Target, the phosphocarrier protein HPr from a Planctomycetaceae bacterium: MTAATQELPQGPGPLTARRRVVFTRASGLHLRPADQLVRRAAAFQADIWLEGPGGRASGKSLLDLMVLAAACGTMLEIEARGPDAEEAVAALAALIGTGFEASEEGGHYAR

Starting nanobody: EVQLVESGGGLVQAGGFLRLSCELRGSTLSSYTAAWFRQAPGKEREFVAGMTYRAKYAEFVKGRFTISRDNAKSTVYLQMSSLKPEDTAIYFCARELYRPSGTPEVSITYWGRGTQVTVSS

Folding the sequences together gives this model.
């Protein structure tokens, strides 16, 4: 008796990507940069996590990021799993490394 | 519909105490992370205290505030002591809700309308 092998789904399967980045903002990962991270991360299908010495936080969870409380000089590892994982880590690494200043400042969330 | 209801703000003298409450109403979704933020006039909203499985505090708190939760009441608290005039702000509660498993994980952050804390010298 031979069991049939499940045919694999079409298209790329889940991918895992990782990227290390140093968090360089003197004021740390407070509301504005955390909100910017979440908004950027929400554009991707991949699950996204940030990890540092103080713990692990979902990149799509504003409160997790705020509790992570990344300080200046902290090395963070971005991990993503999903069909767009590589794009996700690249986008978040760019935001952390260069981009908080490139984004429009102001109220992007409920008052 | 989901609502966060803050209460407990008010006018208090320097050195005084307040206890802020944040009740989550209208949701069957899990809420894991909760936090308090504050915003003084003309300033950005800033993190005060947050909680997942453990509490974390902004450095300016310096042991004066304590965040806690009562899951049976779906309520998160901020106990404030040794209040200073510079603590004057609107305090906002934020809670995150997660979708059930079986879909891409998405958390949604809900904000309360805020409660005014005024500390007079």
């Amino acid at each position: 008796m031979t069991a049939a092998t499940q045919e694999l789904p079409q298209g790329p399967g889940p991918l895992t990507a990782r990227r290390r980045v140093v968090f360089t903002r003197a004021s740390g990962l407070h509301l504005r940069p955390a909100d910017q991270l979440v908004r950027r991360a929400a554009a991707f299908q991949a699950d996204i996590w940030l990890e540092g010495p103080g713990g692990r936080a979902s990149g799509k969870s504003l409160l997790d990021l705020m509790v992570l409380a990344a300080a200046c000089g902290t090395m963070l590892e971005i991990e993503a799993r999903g069909p767009d994982a590589e794009e996700a880590v690249a986008a978040l690494a760019a935001l952390i490394g260069t981009g908080f200043e490139a984004s429009e400042e102001g109220g992007h969330y409920a008052r | 519909e989901v609502q966060l209801v803050e209460s407990g703000g008010g006018l208090v003298q320097a050195g005084g105490f307040l206890r802020l409450s944040c009740e989550l109403r209208g949701s069957t979704l899990s809420s894991y992370t909760a936090a308090w933020f504050r915003q003084a006039p003309g300033k950005e909203r800033e993190f005060v205290a947050g909680m997942t499985y453990r509490a974390k505090y902004a450095e300016f708190v310096k042991g004066r505030f304590t965040i806690s939760r009562d899951n049976a009441k779906s309520t998160v608290y901020l106990q404030m002591s040794s209040l200073k005039p510079e603590d004057t702000a609107i305090y906002f509660c934020a809670r995150e809700l997660y979708r059930p498993s079986g879909t891409p994980e998405v958390s949604i952050t809900y904000w309360g309308r805020g409660t005014q804390v005024t500390v007079s010298s």

The site centers on the target's helical residues L62, L63, D64, M66 and V67, with S61 in the adjoining loop and L31 nearby. The nanobody meets it with all three CDRs and part of its framework. Numbering is sequential along each chain, not by an antibody scheme.

All structures and binding effects here are model predictions, and experiments might show something different. Each step mutates the best design so far and is compared with it.

## Step 1: P104Y

P104, in the nanobody's CDR3, has no consistent contact with the target. The predicted effect of tyrosine is negative, and the variant cannot be placed reliably. Proline restricts the backbone, so it may help shape the loop.

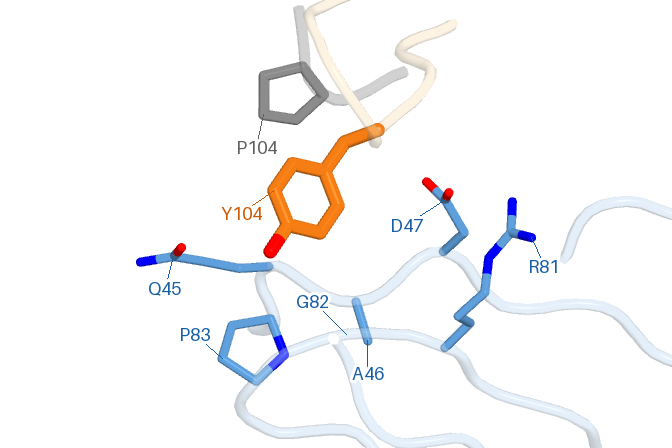
P104Y near target Q45, D47 and R81, with the old side chain gray, the new one orange and target residues blue. Here and below, any dashes link polar atoms that lie close in one sampled model; only those that persist from model to model count as bonds in the text.

## Step 2: A35D

A35, in CDR1, just grazes target L63. Aspartate is disfavored by the calculation, and no dependable binding geometry emerges. A charge is probably costly beside this hydrophobic side chain.

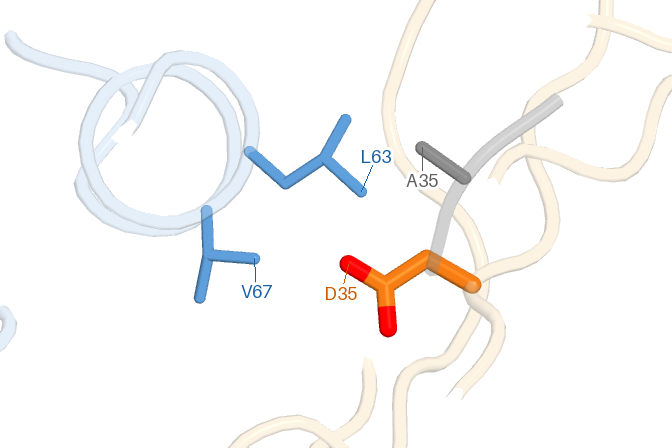
A35D beside target L63 and V67.

## Step 3: E96S

E96, in CDR3, lies against target S61 and L63, hydrogen-bonding to S61 and the backbone of L62 and L63. It also sits near the like charge of target D64.

Serine is predicted to be harmless but brings no gain, so E96 stays. The placement is uncertain, though lost bonds and relieved repulsion could be canceling out.

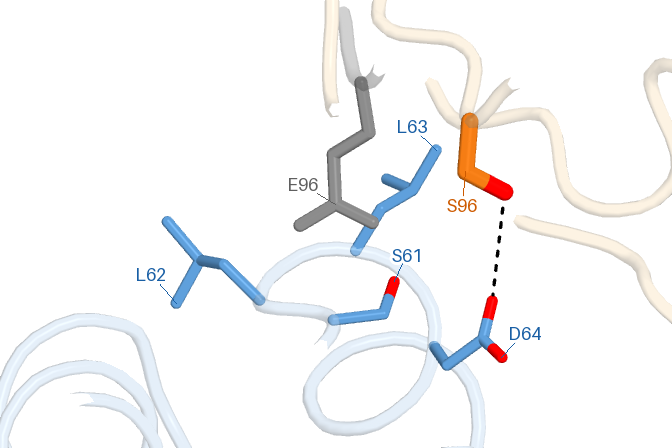
E96S with target S61, L62, L63 and D64.

## Step 4: T33F + A35V + R54H

In CDR1, T33 touches target L63 and hydrogen-bonds to D64, while A35 grazes L63. R54, in CDR2, bonds to the backbone of target G54.

Together the mutations are predicted to be harmful, and the docking becomes unreliable. Crowding or lost hydrogen bonds could be responsible, but no single mutation can be blamed.

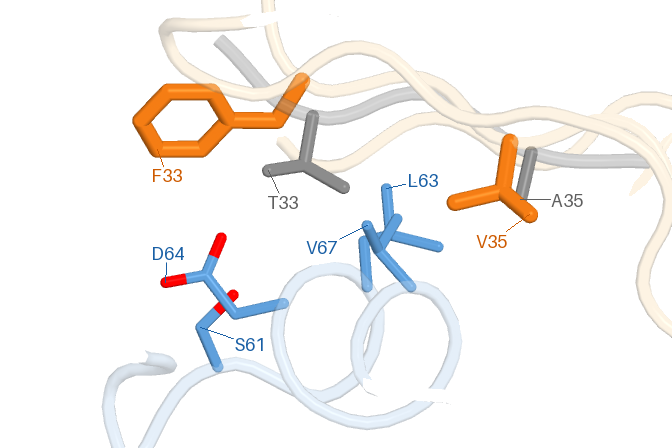
T33F and A35V near target L63, D64 and V67.

## Step 5: A94G

The methyl group of A94, in CDR3, rests against target L63. Removing it has a neutral predicted effect, and alanine stays. That contact may contribute little, though the variant's position is too uncertain to be sure.

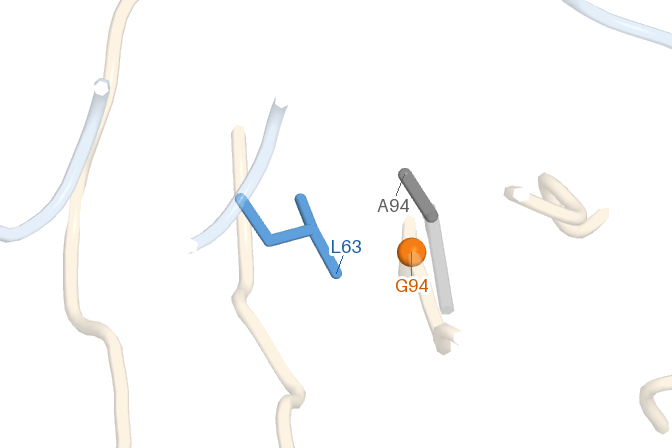
A94G next to target L63.

## Step 6: E96Y

Tyrosine replaces the nanobody glutamate that bonds to target S61 and the backbone of L62 and L63. The calculation disfavors it and gives no trustworthy placement. Since serine is tolerated, the ring's bulk is a likelier problem than the missing charge.

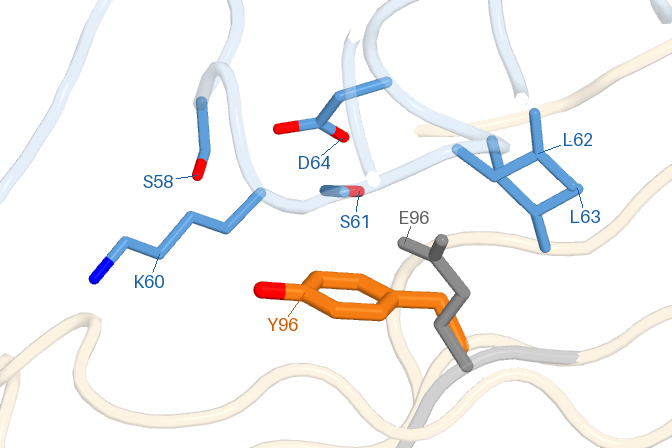
E96Y laid onto the earlier design's pose, near target S61, L62, L63 and D64.

## Step 7: T33Y + A34F + R54L

Nanobody T33 contacts target L63 and D64, A34 brushes L63, and R54 bonds to the target's G54 backbone. The predicted effect is about neutral, and the set is not kept.

The nanobody shifts. Its Y33 lies against target S61, L63 and D64, while F34 and L54 find no lasting partner, and its S101 gains a hydrogen bond to target D47. The new contacts may offset the lost bonds.

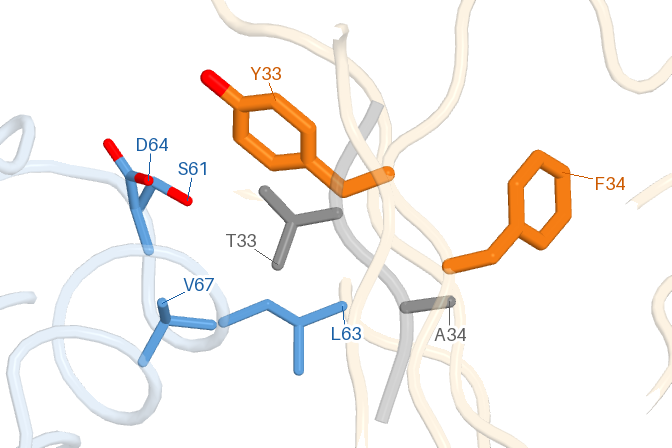
T33Y and A34F near target S61, L63 and D64.

## Step 8: T52N

T52, in CDR2, leans on target V67. Asparagine is favored by the calculation, making this the best design so far.

N52 trades that contact for a hydrogen bond to target D64, whose carboxylate is a natural partner for an amide donor. Nanobody V106 also meets target A42, and S107 forms a backbone-to-backbone hydrogen bond with target K60. The gain may therefore come partly from CDR3.

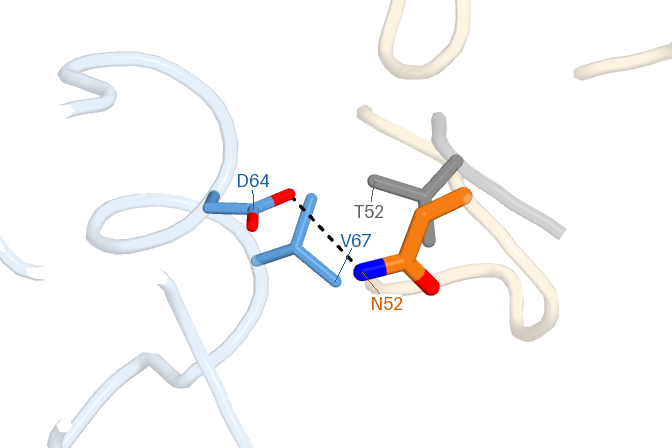
T52N with target D64 and V67.

## Step 9: Y32A + Y53F + S107T

Y32, in CDR1, has no regular partner, and Y53, in CDR2, skims target G55 and R56. S107, in CDR3, bonds to the target's K60 backbone and touches S61.

The predicted effect is negative. None of the new residues holds a contact, and nanobody V106 leaves target A42, although F47 reaches target V67. Threonine's branch may unsettle the backbone pairing, but this step does not isolate it.

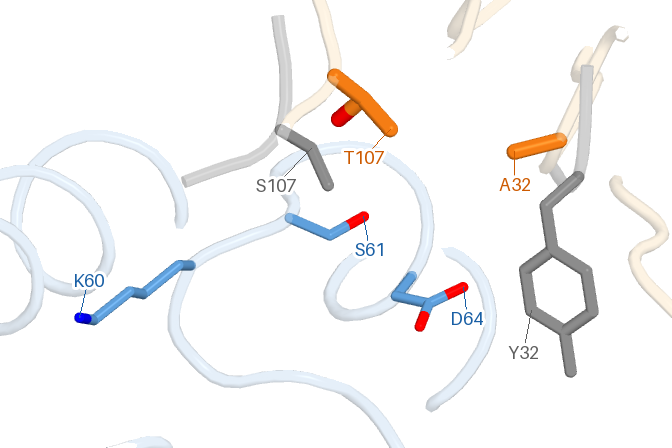
S107T and Y32A with target K60, S61 and D64.

## Step 10: E96D + E105L + S107A

All three positions lie in CDR3. E96 bonds to target S61, L62 and L63, E105 grazes target K60, and S107 pairs with the K60 backbone while touching S61.

The combination is predicted to be helpful and is carried forward. D96 keeps the hydrogen bonds, L105 still only grazes K60, and A107 keeps serine's contacts. Nanobody T109 now meets target L62. Shorter side chains may let the loop sit closer, though the credit belongs to the set.

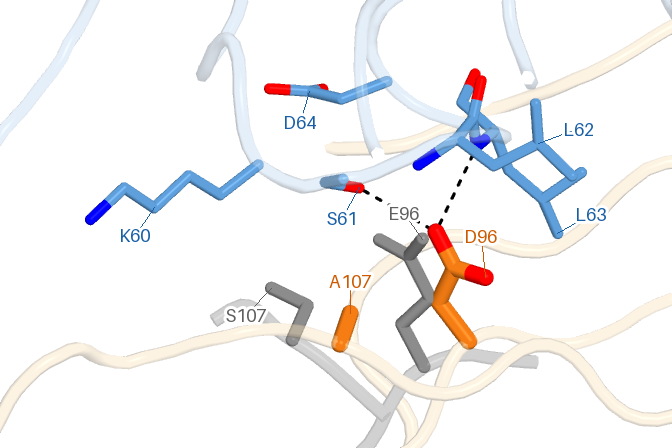
E96D and S107A along target K60 to D64.

## Step 11: A107D

Nanobody A107 bonds to the target's K60 backbone and rests against S61. Aspartate is predicted to be harmful.

D107 holds neither contact, and the losses spread. The nanobody's A35 leaves target L63, N52 loses target D64, and D96 loses the target's L62 backbone. A larger, charged group seems to dislodge this closely fitted segment.

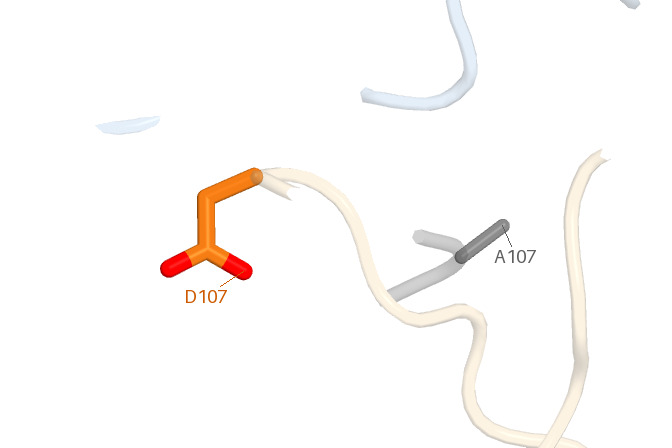
A107D, with the old binder laid onto the new pose and no target residue close enough to draw.

## Step 12: A35E

Nanobody A35 now sits directly against target L63. The predicted effect of glutamate is strongly negative, with no reliable docking. As with aspartate, a hydrophobic spot with little room probably cannot accommodate a carboxylate.

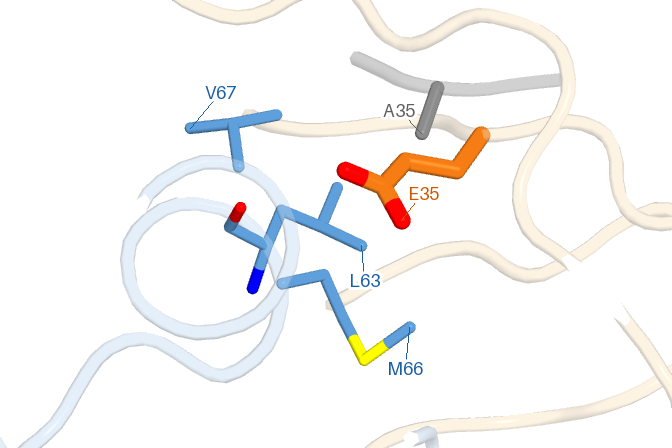
A35E beside target L63, M66 and V67.

## Step 13: L105W

L105, in CDR3, makes only glancing contact with target K60. Tryptophan leaves the prediction essentially unchanged, so leucine stays. The big ring also just grazes K60, suggesting that this side chain points mostly away from the interface.

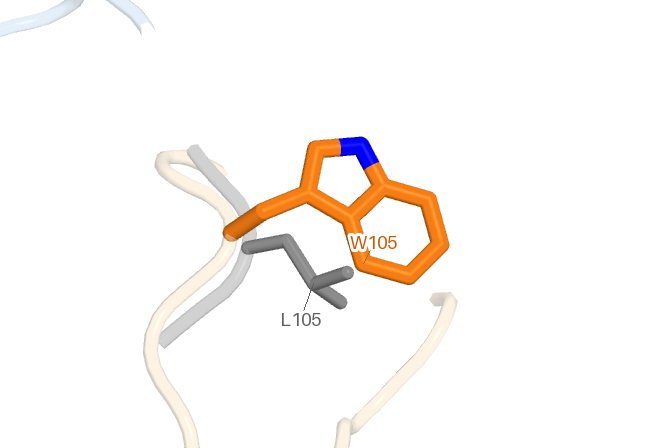
L105W, with no target residue close enough to draw.

## Step 14: Y53H

In the best design so far, nanobody Y53 has no persistent target contact. Histidine is predicted to be harmless, without enough benefit to keep. It finds no partner either, which likely explains the indifference.

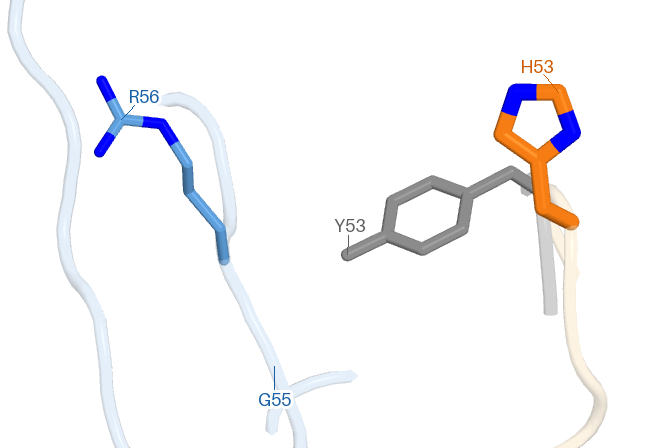
Y53H near target G55 and R56.

## Step 15: K56R

K56, in CDR2, lies against target V67 and A69. The predicted effect of arginine is positive, and the mutation is kept.

Nanobody R56 touches the same residues, so the contacts do not explain the gain. Its broad, flat tip may simply cover them better.

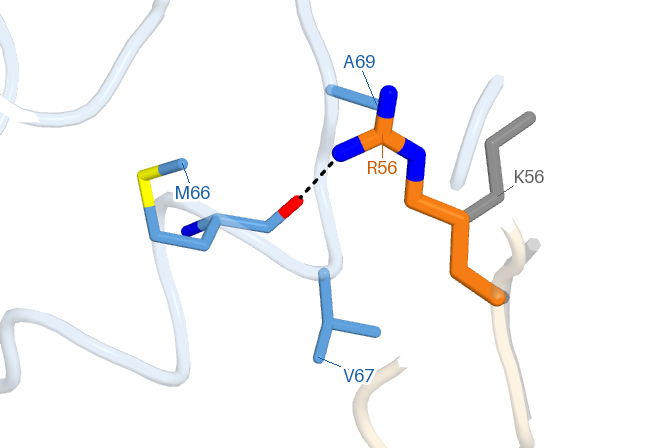
K56R with target M66, V67 and A69.

## Step 16: T33Y + A34M + A35Y

These CDR1 positions gather around target L63: T33 and A35 rest against it and A34 brushes it. T33 also bonds to target D64.

The calculation strongly disfavors the set, and the nanobody binds in a different arrangement. Both tyrosines touch L63, but the bond from position 33 to D64 is gone and M34 has no stable contact. Y33 was tolerated in step 7, which makes crowding at position 35 a plausible but unproven cause.

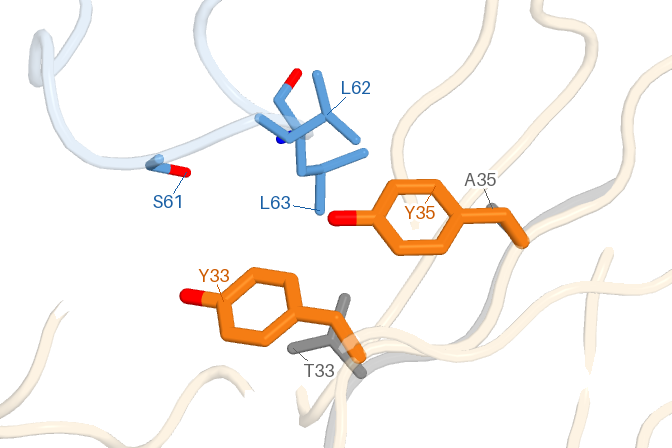
T33Y and A35Y near target S61, L62 and L63, with the old binder laid onto the new pose.

## Step 17: P104T

Nanobody P104 now rests against target K60. Threonine is predicted to be harmful.

T104 only skims target Q45 and D47, and the nanobody's V106 and A107 both lose their contacts with K60. A new salt bridge from nanobody E44 to target R32 does not compensate. As in step 1, proline may be needed to hold the loop's shape.

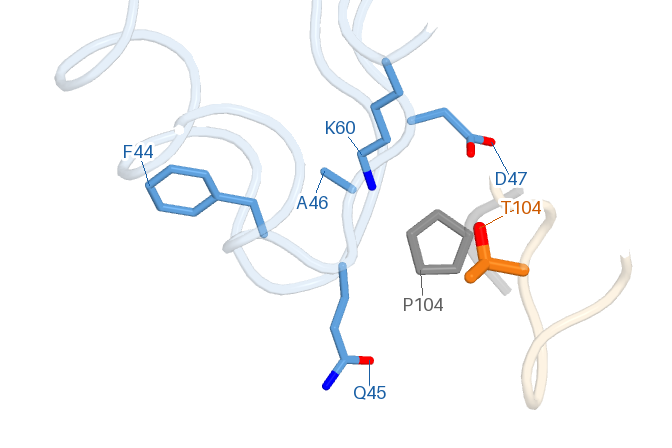
P104T near target Q45, D47 and K60.

## The resulting design

The best design overall comes from step 15 and carries T52N + K56R + E96D + E105L + S107A. The calculation favors it over the start by a wide margin, with moderate confidence in the interface.

Final sequence: EVQLVESGGGLVQAGGFLRLSCELRGSTLSSYTAAWFRQAPGKEREFVAGMNYRARYAEFVKGRFTISRDNAKSTVYLQMSSLKPEDTAIYFCARDLYRPSGTPLVAITYWGRGTQVTVSS

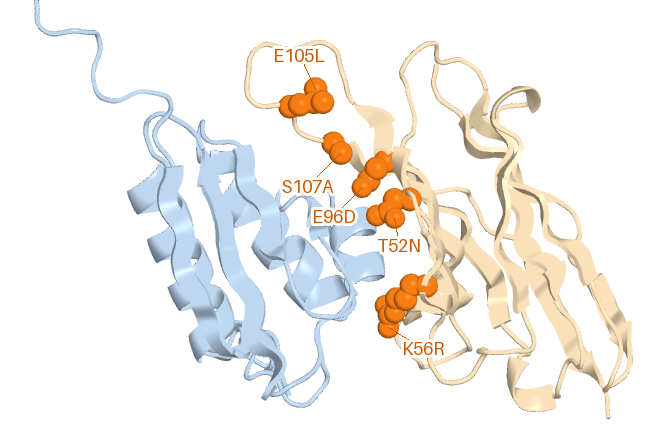
The final complex, with the target pale blue, the nanobody pale orange and side chains that differ from the start as orange spheres.

The predictions favor a close, largely hydrophobic fit around target L63, built from the nanobody's T33, A35, F37, A94 and T109. Framework aromatics F37, F47 and W111 cover target L31 and M66, and an arginine at nanobody position 56 suits target V67 and A69.

Around this core, the favored polar partners are mostly short. Nanobody T33 and N52 hydrogen-bond to target D64, and D96 engages target S61 and the backbone of L62 and L63. The longer R54 reaches the target's G54 backbone. In CDR3, proline at 104, valine at 106 and a small residue at 107 hold the loop against target K60.

The calculations argue against acids, and probably bulk, at nanobody position 35, as well as tyrosine at 96, aspartate at 107 and replacing P104. Positions 53 and 105 appear more forgiving, but offer little predicted gain from the single mutations tried.